Student: The target is a CBS domain containing protein, with this sequence: MSRYQYVRDIMAKPVLTTTPDTALNVALGTMLQKRIHRLPVVDSSNPNKVVGIVTERNLRLAADSPFLEESAQEVLEHLAKHKVGEIMRSSVTTVTEDASIVEAAKMMRVSNVGGVPVLDKQGQLVGIITRTDMIDHLIRVLEPLDEGQRE

The starting design is a 93-residue minibinder: SRRRRALLFILVALANLADQLAGAKSPSEIRSIIRDIEQFREQFRELMAEVENDDDDDDDDALSEDQIRDLREAYRVVLRRVRQNIREARRRQ

Backbone model:
């Protein structure tokens, strides 16, 4: 019997989040320091309510000036002035913690997303599940088979 | 270019860590922040060395001399702020 049947069994928790009012440089700094590529965006008054998602790609696009090559200092100042709410995606694919790992994998493939917030039955944020979590799960399942085959 | 953007993002991380020093409340928190600063400084130095030694004319990620100078100046400004905030944080201990 598998010990890893549900999203809650492999999802990341506690989940790091941000808010719409957070400056872009702060959100980016969090991603870089924690080596993560996305942050669920939660309501400033309710940290359990997901209102969006922001990714490293969103921040990369915000840092690239389409008009002129700006100095490094001007790019840093731009990221400090603007807020997550200006660039986040407000329509967020989610899964429940009771979903099977297979259901979550299919949802990520169909929606072409690298990670989805995980909600409880009340719709409150309880975690995040990513492609990396899926790969780690695959390694966990397969690694004992490789070790059992060693002489 | 991807390399310019990577260097800019390291500068963002360093600036954020300098700001975190202003709010740091314990010696262990300060030590942790300083350790992270040194790791990002090493990353900047390594990537800048790669950029300066890139003599491949066909490399789409190559940086101009002006872009390299611009990044080095921004780095000096950020490091000045880092050093000032380290000194201030140590005074609060």
């Amino acid at each position: 019997m598998s010990r890893y049947q549900y999203v809650r069994d492999i999802m990341a928790k506690p989940v790091l989040t941000t808010t719409p009012d957070t400056a872009l440089n702060v959100a980016l700094g969090t991603m870089l320091q924690k080596r993560i590529h996305r942050l669920p965006v939660v309501d400033s008054s309710n940290p359990n309510k997901v209102v969006g998602i922001v990714t490293e790609r969103n921040l990369r696009l915000a840092a690239d000036s389409p008009f002129l090559e700006e100095s490094a200092q001007e790019v840093l100042e731009h990221l400090a002035k603007h807020k997550v709410g200006e660039i986040m995606r407000s329509s967020v694919t989610t899964v429940t913690e009771d979903a099977s790992i297979v259901e979550a994998a299919k949802m990520m493939r169909v929606s072409n997303v690298g990670g989805v917030p995980v909600l409880d039955k009340q719709g409150q944020l309880v975690g995040i599940i990513t492609r990396t979590d899926m790969i780690d799960h695959l390694i966990r399942v397969l690694e004992p088979l490789d070790e059992g085959q060693r002489e | 270019s991807r390399r310019r953007r990577a260097l800019l993002f390291i500068l963002v991380a360093l600036a954020n860590l300098a700001d975190q020093l202003a709010g740091a409340k314990s010696p262990s928190e300060i030590r942790s922040i300083i350790r992270d600063i040194e790791q990002f400084r090493e990353q900047f130095r390594e990537l800048m060395a790669e950029v300066e030694n890139d003599d491949d004319d066909d490399d789409d990620d190559a940086l101009s001399e002006d872009q390299i100078r611009d990044l080095r100046e921004a780095y000096r400004v950020v490091l000045r702020r880092v050093r000032q905030n380290i000194r201030e944080a140590r005074r609060r201990q």

How does it sit on the target?

Tutor: All the structures and outcomes here are computed, and none is measured. The binder's first helix makes most of the contacts. Its Leu8, Phe9, Leu11, Val12 and Ala13 cover a largely nonpolar surface that includes target Leu28, Leu32, Ala63, Ala72 and Leu76. Around them, binder Arg5 forms a salt bridge with target Asp64, while binder Arg4, Asn16 and Gln20 make hydrogen bonds. From the second helix, Phe40 rests on target Leu32 and Gln33. From the third, Asp70 meets target Ser71 and Ala72.

Student: With that as the working design, what does p.Asp70Asn do?

Tutor: It is predicted to weaken binding. Binder Asp70 hydrogen-bonds to the backbone of target Ala72, whereas Asn70 finds no lasting partner. The binder shifts, gaining some contacts through Phe9 and Val12 but losing the hydrogen bond from its Arg4 to the backbone of target Glu70. A neutral amide may hold the backbone at Ala72 less well than a carboxylate does. Asp70 stays.

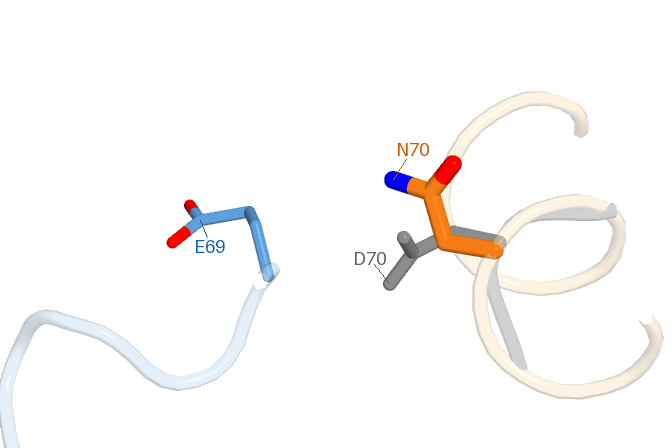
The p.Asp70Asn site near target Glu69, with the old binder laid onto the new pose, the old side chain gray, the new one orange and the target blue. The close-ups each come from a single predicted structure, whose polar contacts are dashed; the text goes by what most predictions agree on, which may be fewer bonds.

Student: What about p.Ala15Leu, in the first helix?

Tutor: That edit is computed to be favorable. Binder Ala15 has no consistent contact, while Leu15 just reaches target Leu76, although binder Val12 loses its packing there. A longer nonpolar side chain may cover this surface better, but so light a contact explains little. Leu15 joins the working design.

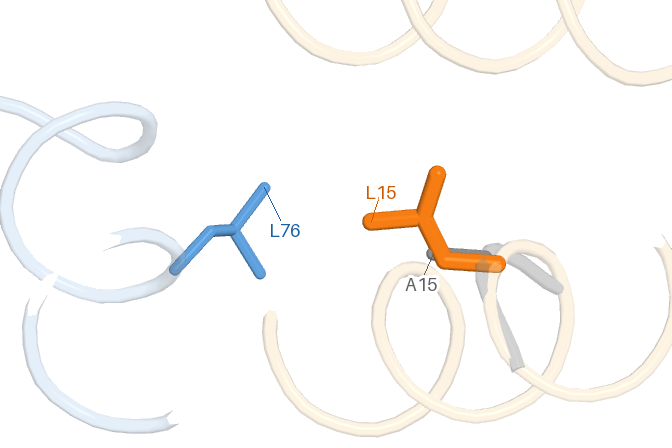
The p.Ala15Leu site beside target Leu76.

Student: And p.Ala13Lys, on the same helix?

Tutor: It is predicted to be strongly deleterious. Binder Ala13 only grazes target Leu32, and with lysine the binder cannot be placed reliably, so there are no new contacts to interpret. A long, charged side chain may be hard to accommodate in this setting. The variant is set aside.

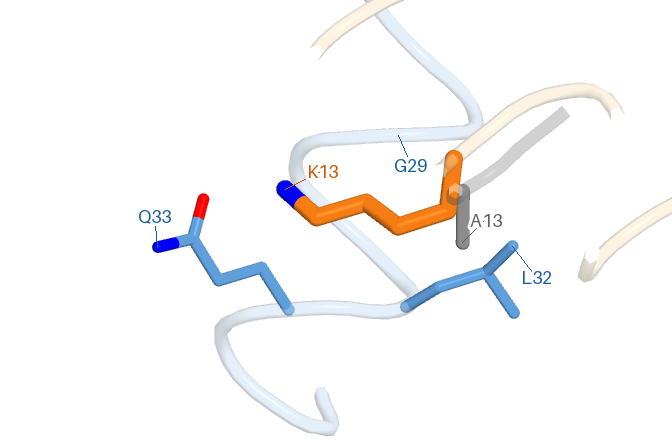
The p.Ala13Lys site with target Gly29, Leu32 and Gln33.

Student: How does p.Leu8Tyr fare together with p.Phe9Glu?

Tutor: The pair is predicted to weaken binding greatly. In the working design, binder Leu8 lies against target Ala72 and Val75, and binder Phe9 against target Leu28, Arg60 and Ala63. The variant has no dependable binding arrangement. Burying a carboxylate in place of an aromatic ring is probably costly, though the bulkier tyrosine could also contribute. Neither edit is kept.

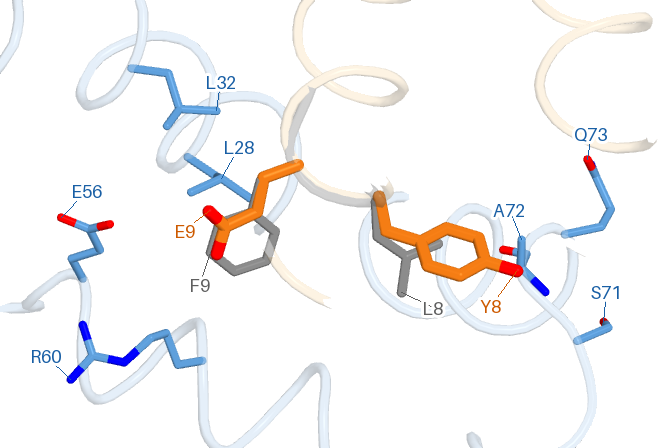
The p.Leu8Tyr and p.Phe9Glu variant laid onto the earlier pose, with target residues including Leu28, Arg60 and Ala72.

Student: Suppose p.Ala13Lys comes with p.Ala74Gln, in the third helix?

Tutor: Together they are predicted to strengthen binding. Binder Ala74 only brushes target Ala72, but Gln74 hydrogen-bonds to that residue's backbone and packs against target Ser71. Binder Lys13 now lies along target Leu32 and forms a salt bridge with target Glu56, which suits a hydrocarbon stem with a charged tip. The pose shifts, bringing binder Phe9 onto target Leu59 and binder Val12 onto target Ala72 and Val75.

Gln74 is the only difference from the variant with Lys13 alone, so it may secure a pose in which the lysine fits. Both edits enter the working design.

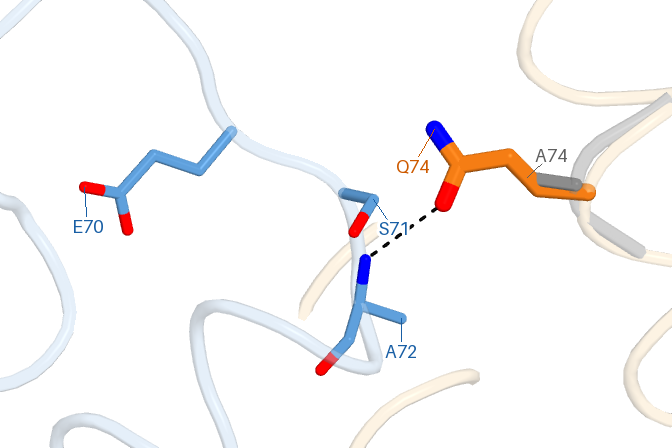
The p.Ala74Gln site with target Glu70, Ser71 and Ala72, the old binder laid onto the new pose.

Student: What happens with p.Lys13Arg and p.Asp36Asn?

Tutor: This variant is computed to be highly unfavorable. Binder Arg13 keeps the contacts with target Leu32 and Glu56, but brings its positive charge close to target Arg60. In the second helix, binder Asp36 has a salt bridge with target Arg35, which Asn36 replaces with hydrogen bonds to that arginine and the backbone of target Leu32. Repulsion, the missing charge pair or both could be responsible. Lys13 and Asp36 remain.

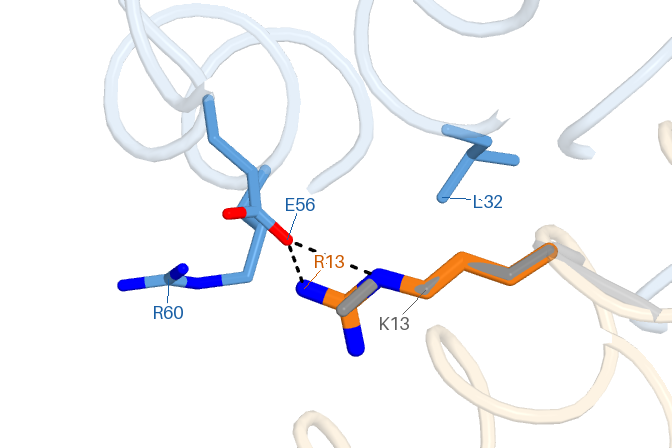
The p.Lys13Arg site with target Leu32, Glu56 and Arg60.

Student: And p.Leu15Trp with p.Asn16Ser?

Tutor: The combination is predicted to be roughly neutral. Binder Leu15 by now sits against target Ala72 and Gln73, and tryptophan does the same. Binder Asn16 hydrogen-bonds to the backbone of target Asn25 and packs against target Leu28 and Leu32, whereas the shorter serine makes only glancing contacts. Both positions may be tolerant, or a gain may offset a loss. The working design is unchanged.

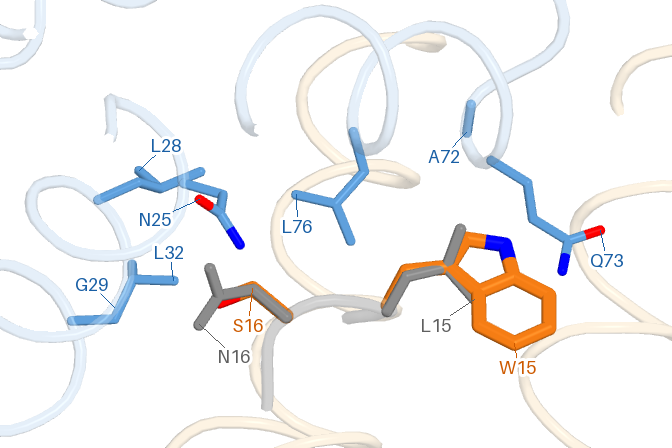
The p.Leu15Trp and p.Asn16Ser sites, with target residues including Asn25, Leu28, Leu32, Ala72 and Gln73.

Student: What do p.Leu11Ile and p.Gln74Arg do?

Tutor: They are predicted to weaken binding sharply. Beforehand, binder Leu11 lightly touches target Ala72, and binder Gln74 bonds to that residue's backbone. Afterwards, no trustworthy pose emerges. Arginine may be unable to reproduce the amide's hydrogen bond, and isoleucine, branched close to the backbone, may fit the helix differently. Their effects cannot be separated, and both are dropped.

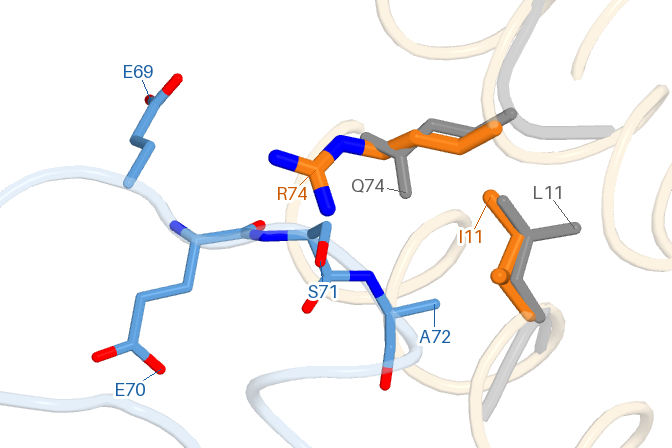
The p.Leu11Ile and p.Gln74Arg variant laid onto the earlier pose, with target Glu69, Glu70, Ser71 and Ala72.

Student: How about p.Lys13Ala plus p.Phe40Tyr?

Tutor: That pair is computed to be unfavorable. Both binder positions still contact target Leu32, but Ala13 cannot make the salt bridge to target Glu56. This loss is a plausible cause, although tyrosine also adds a polar hydroxyl that gains no hydrogen bond to the target. The working design keeps Lys13 and Phe40.

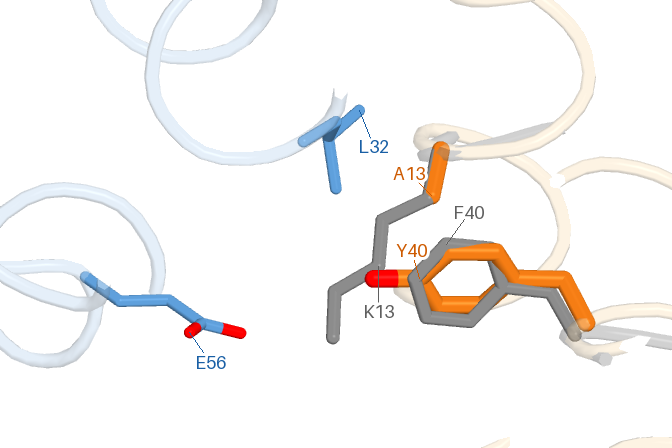
The p.Lys13Ala and p.Phe40Tyr sites with target Leu32 and Glu56.

Student: And p.Arg4Lys with p.Phe40Ala?

Tutor: The variant is predicted to be deleterious. Binder Arg4 only skims target Glu70 in the working design, and Lys4 gains a salt bridge there. Binder Ala40, however, is too short to reach target Leu32 as the phenyl ring does. The lost nonpolar packing may outweigh a charge pair that has to compete with water. Neither edit carries forward.

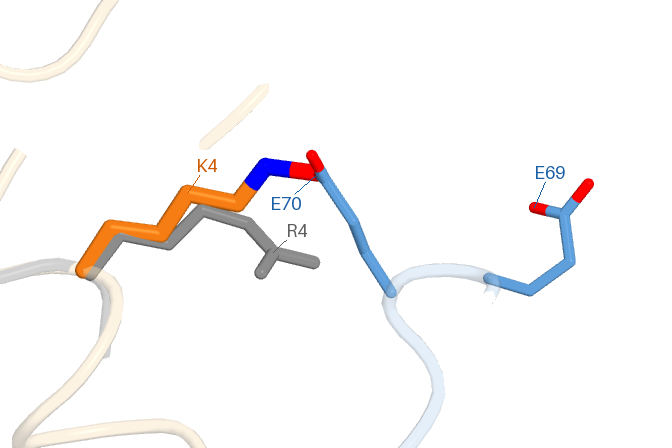
The p.Arg4Lys site with target Glu69 and Glu70.

Student: What comes of p.Arg5Ile and p.Lys13Leu?

Tutor: These are predicted to weaken binding by a wide margin. Binder Ile5 still touches target Asp64, and binder Leu13 lies against target Leu28 and Leu32, but the salt bridges to target Asp64 and Glu56 are both gone. Nonpolar contact apparently cannot make up for leaving two carboxylates without their binder partners. Arg5 and Lys13 stay.

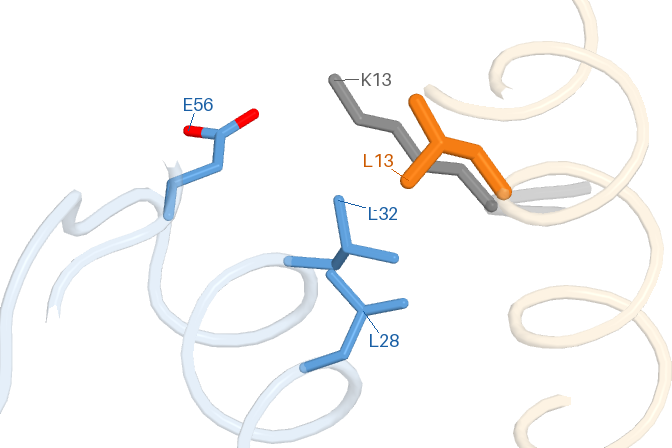
The p.Lys13Leu site with target Leu28, Leu32 and Glu56.

Student: What about p.Phe9Trp with p.Gln20Leu?

Tutor: This pair is predicted to be beneficial. Binder Phe9 contacts target Leu28, Leu59, Arg60 and Ala63. Trp9 keeps the first three, adds target Leu79, and both packs against and hydrogen-bonds to target Glu56. An indole offers a broad nonpolar face and an NH donor, which seems to suit a leucine-rich site beside a carboxylate.

Farther along the helix, binder Leu20 rests on target Gly29, replacing glutamine's hydrogen bond to that backbone. Elsewhere, binder Asn16 gains target Leu76, and binder Glu29 bonds to target Gln33. Neither edit can be credited alone, and both join the working design.

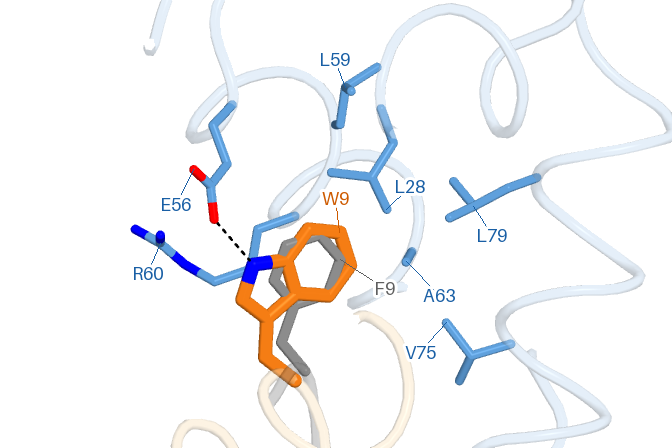
The p.Phe9Trp site, with target residues including Leu28, Glu56, Leu59, Arg60 and Leu79.

Student: In the second helix, how do p.Asp36Tyr and p.Gln39Glu fare?

Tutor: Their net effect is predicted to be about neutral. Binder Tyr36 gives up aspartate's salt bridge with target Arg35 and instead lies against that arginine and target Leu32. Binder Gln39 has no stable contact, but Glu39 takes over the bridge. Moving the charge one helical turn may preserve much the same interaction. The working design stays as it is.

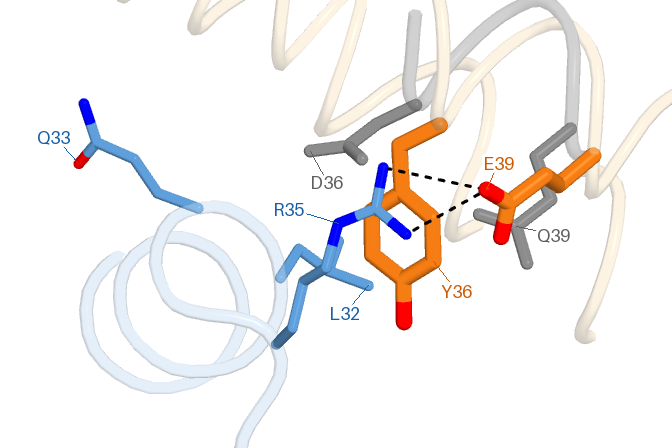
The p.Asp36Tyr and p.Gln39Glu sites with target Leu32, Gln33 and Arg35.

Student: And p.Arg4Leu together with p.Asp70Asn?

Tutor: They are computed to be strongly unfavorable. Binder Leu4 loses arginine's hydrogen bond to the backbone of target Glu70. Binder position 70 now has no persistent contact as either residue, so direct contacts do not explain any part it plays. The pose shifts, costing binder Trp9 its packing against target Glu56, binder Leu11 its contact with target Ala72, and binder Arg81 its hydrogen bond to target Gln73. Arg4 may help hold the alignment, but p.Asp70Asn is also unfavorable alone in the starting design. Both edits are discarded.

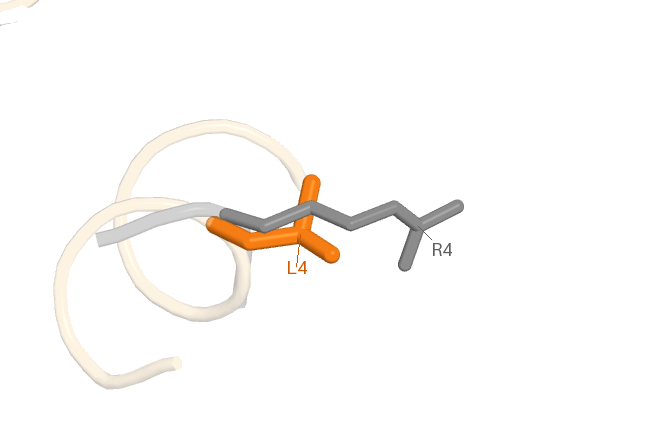
The p.Arg4Leu site, with the old binder laid onto the new pose and no target residue near enough to draw.

Student: What do p.Leu15Tyr and p.Asp36Leu do?

Tutor: They are predicted to weaken binding. Binder Tyr15 covers target Ala72 and Gln73 as leucine does, but binder Arg81 loses its bond to that glutamine. Binder Leu36 touches target Arg35 without pairing with its charge, and here no new carboxylate takes over. Either loss could matter, and neither edit is adopted.

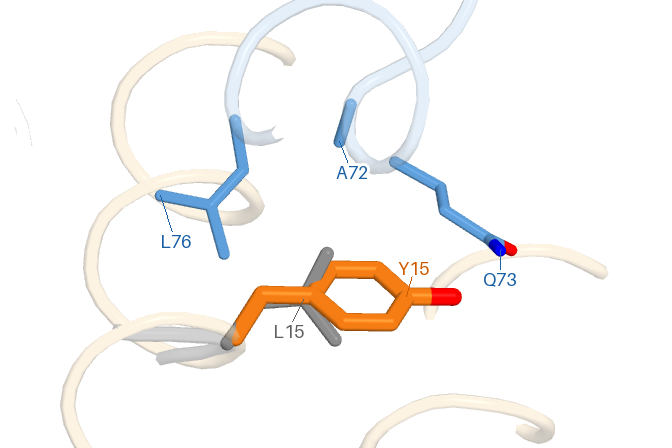
The p.Leu15Tyr site with target Ala72, Gln73 and Leu76.

Student: Which design comes out best overall?

Tutor: The one carrying p.Phe9Trp, p.Ala13Lys, p.Ala15Leu, p.Gln20Leu and p.Ala74Gln. It is computed to be far more favorable than the start, with a confidently predicted interface. Its sequence is: SRRRRALLWILVKLLNLADLLAGAKSPSEIRSIIRDIEQFREQFRELMAEVENDDDDDDDDALSEDQIRDLREQYRVVLRRVRQNIREARRRQ

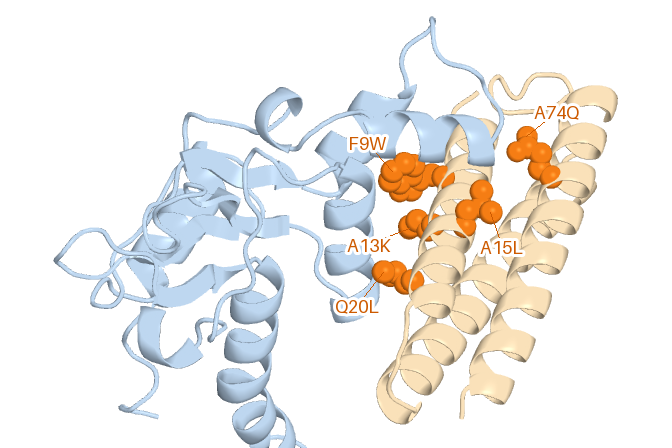
The whole final complex, with the target pale blue, the binder pale orange and side chains that differ from the start as orange spheres.

Student: So what does this target want from a binder?

Tutor: The predictions favor a nonpolar face on the first helix, with a large aromatic at position 9 supported by Leu8, Leu11, Val12, Leu15 and Leu20, and with Phe40 of the second helix covering target Leu32. Around that core they favor matched charges: binder Arg5 with target Asp64, binder Lys13 with target Glu56, and a carboxylate at binder position 36 or 39 for target Arg35. They also favor hydrogen bonds from binder Arg4 and Gln74 to the target backbone at Glu70 and Ala72, and Lys13 is favored only alongside Gln74.

Most edits come in pairs, so the individual warnings are inferences. Still, the predictions argue against a charge at binder position 9, a small residue at 40, arginine at 13 or 74, asparagine at 70, and trading salt bridges for nonpolar contact alone.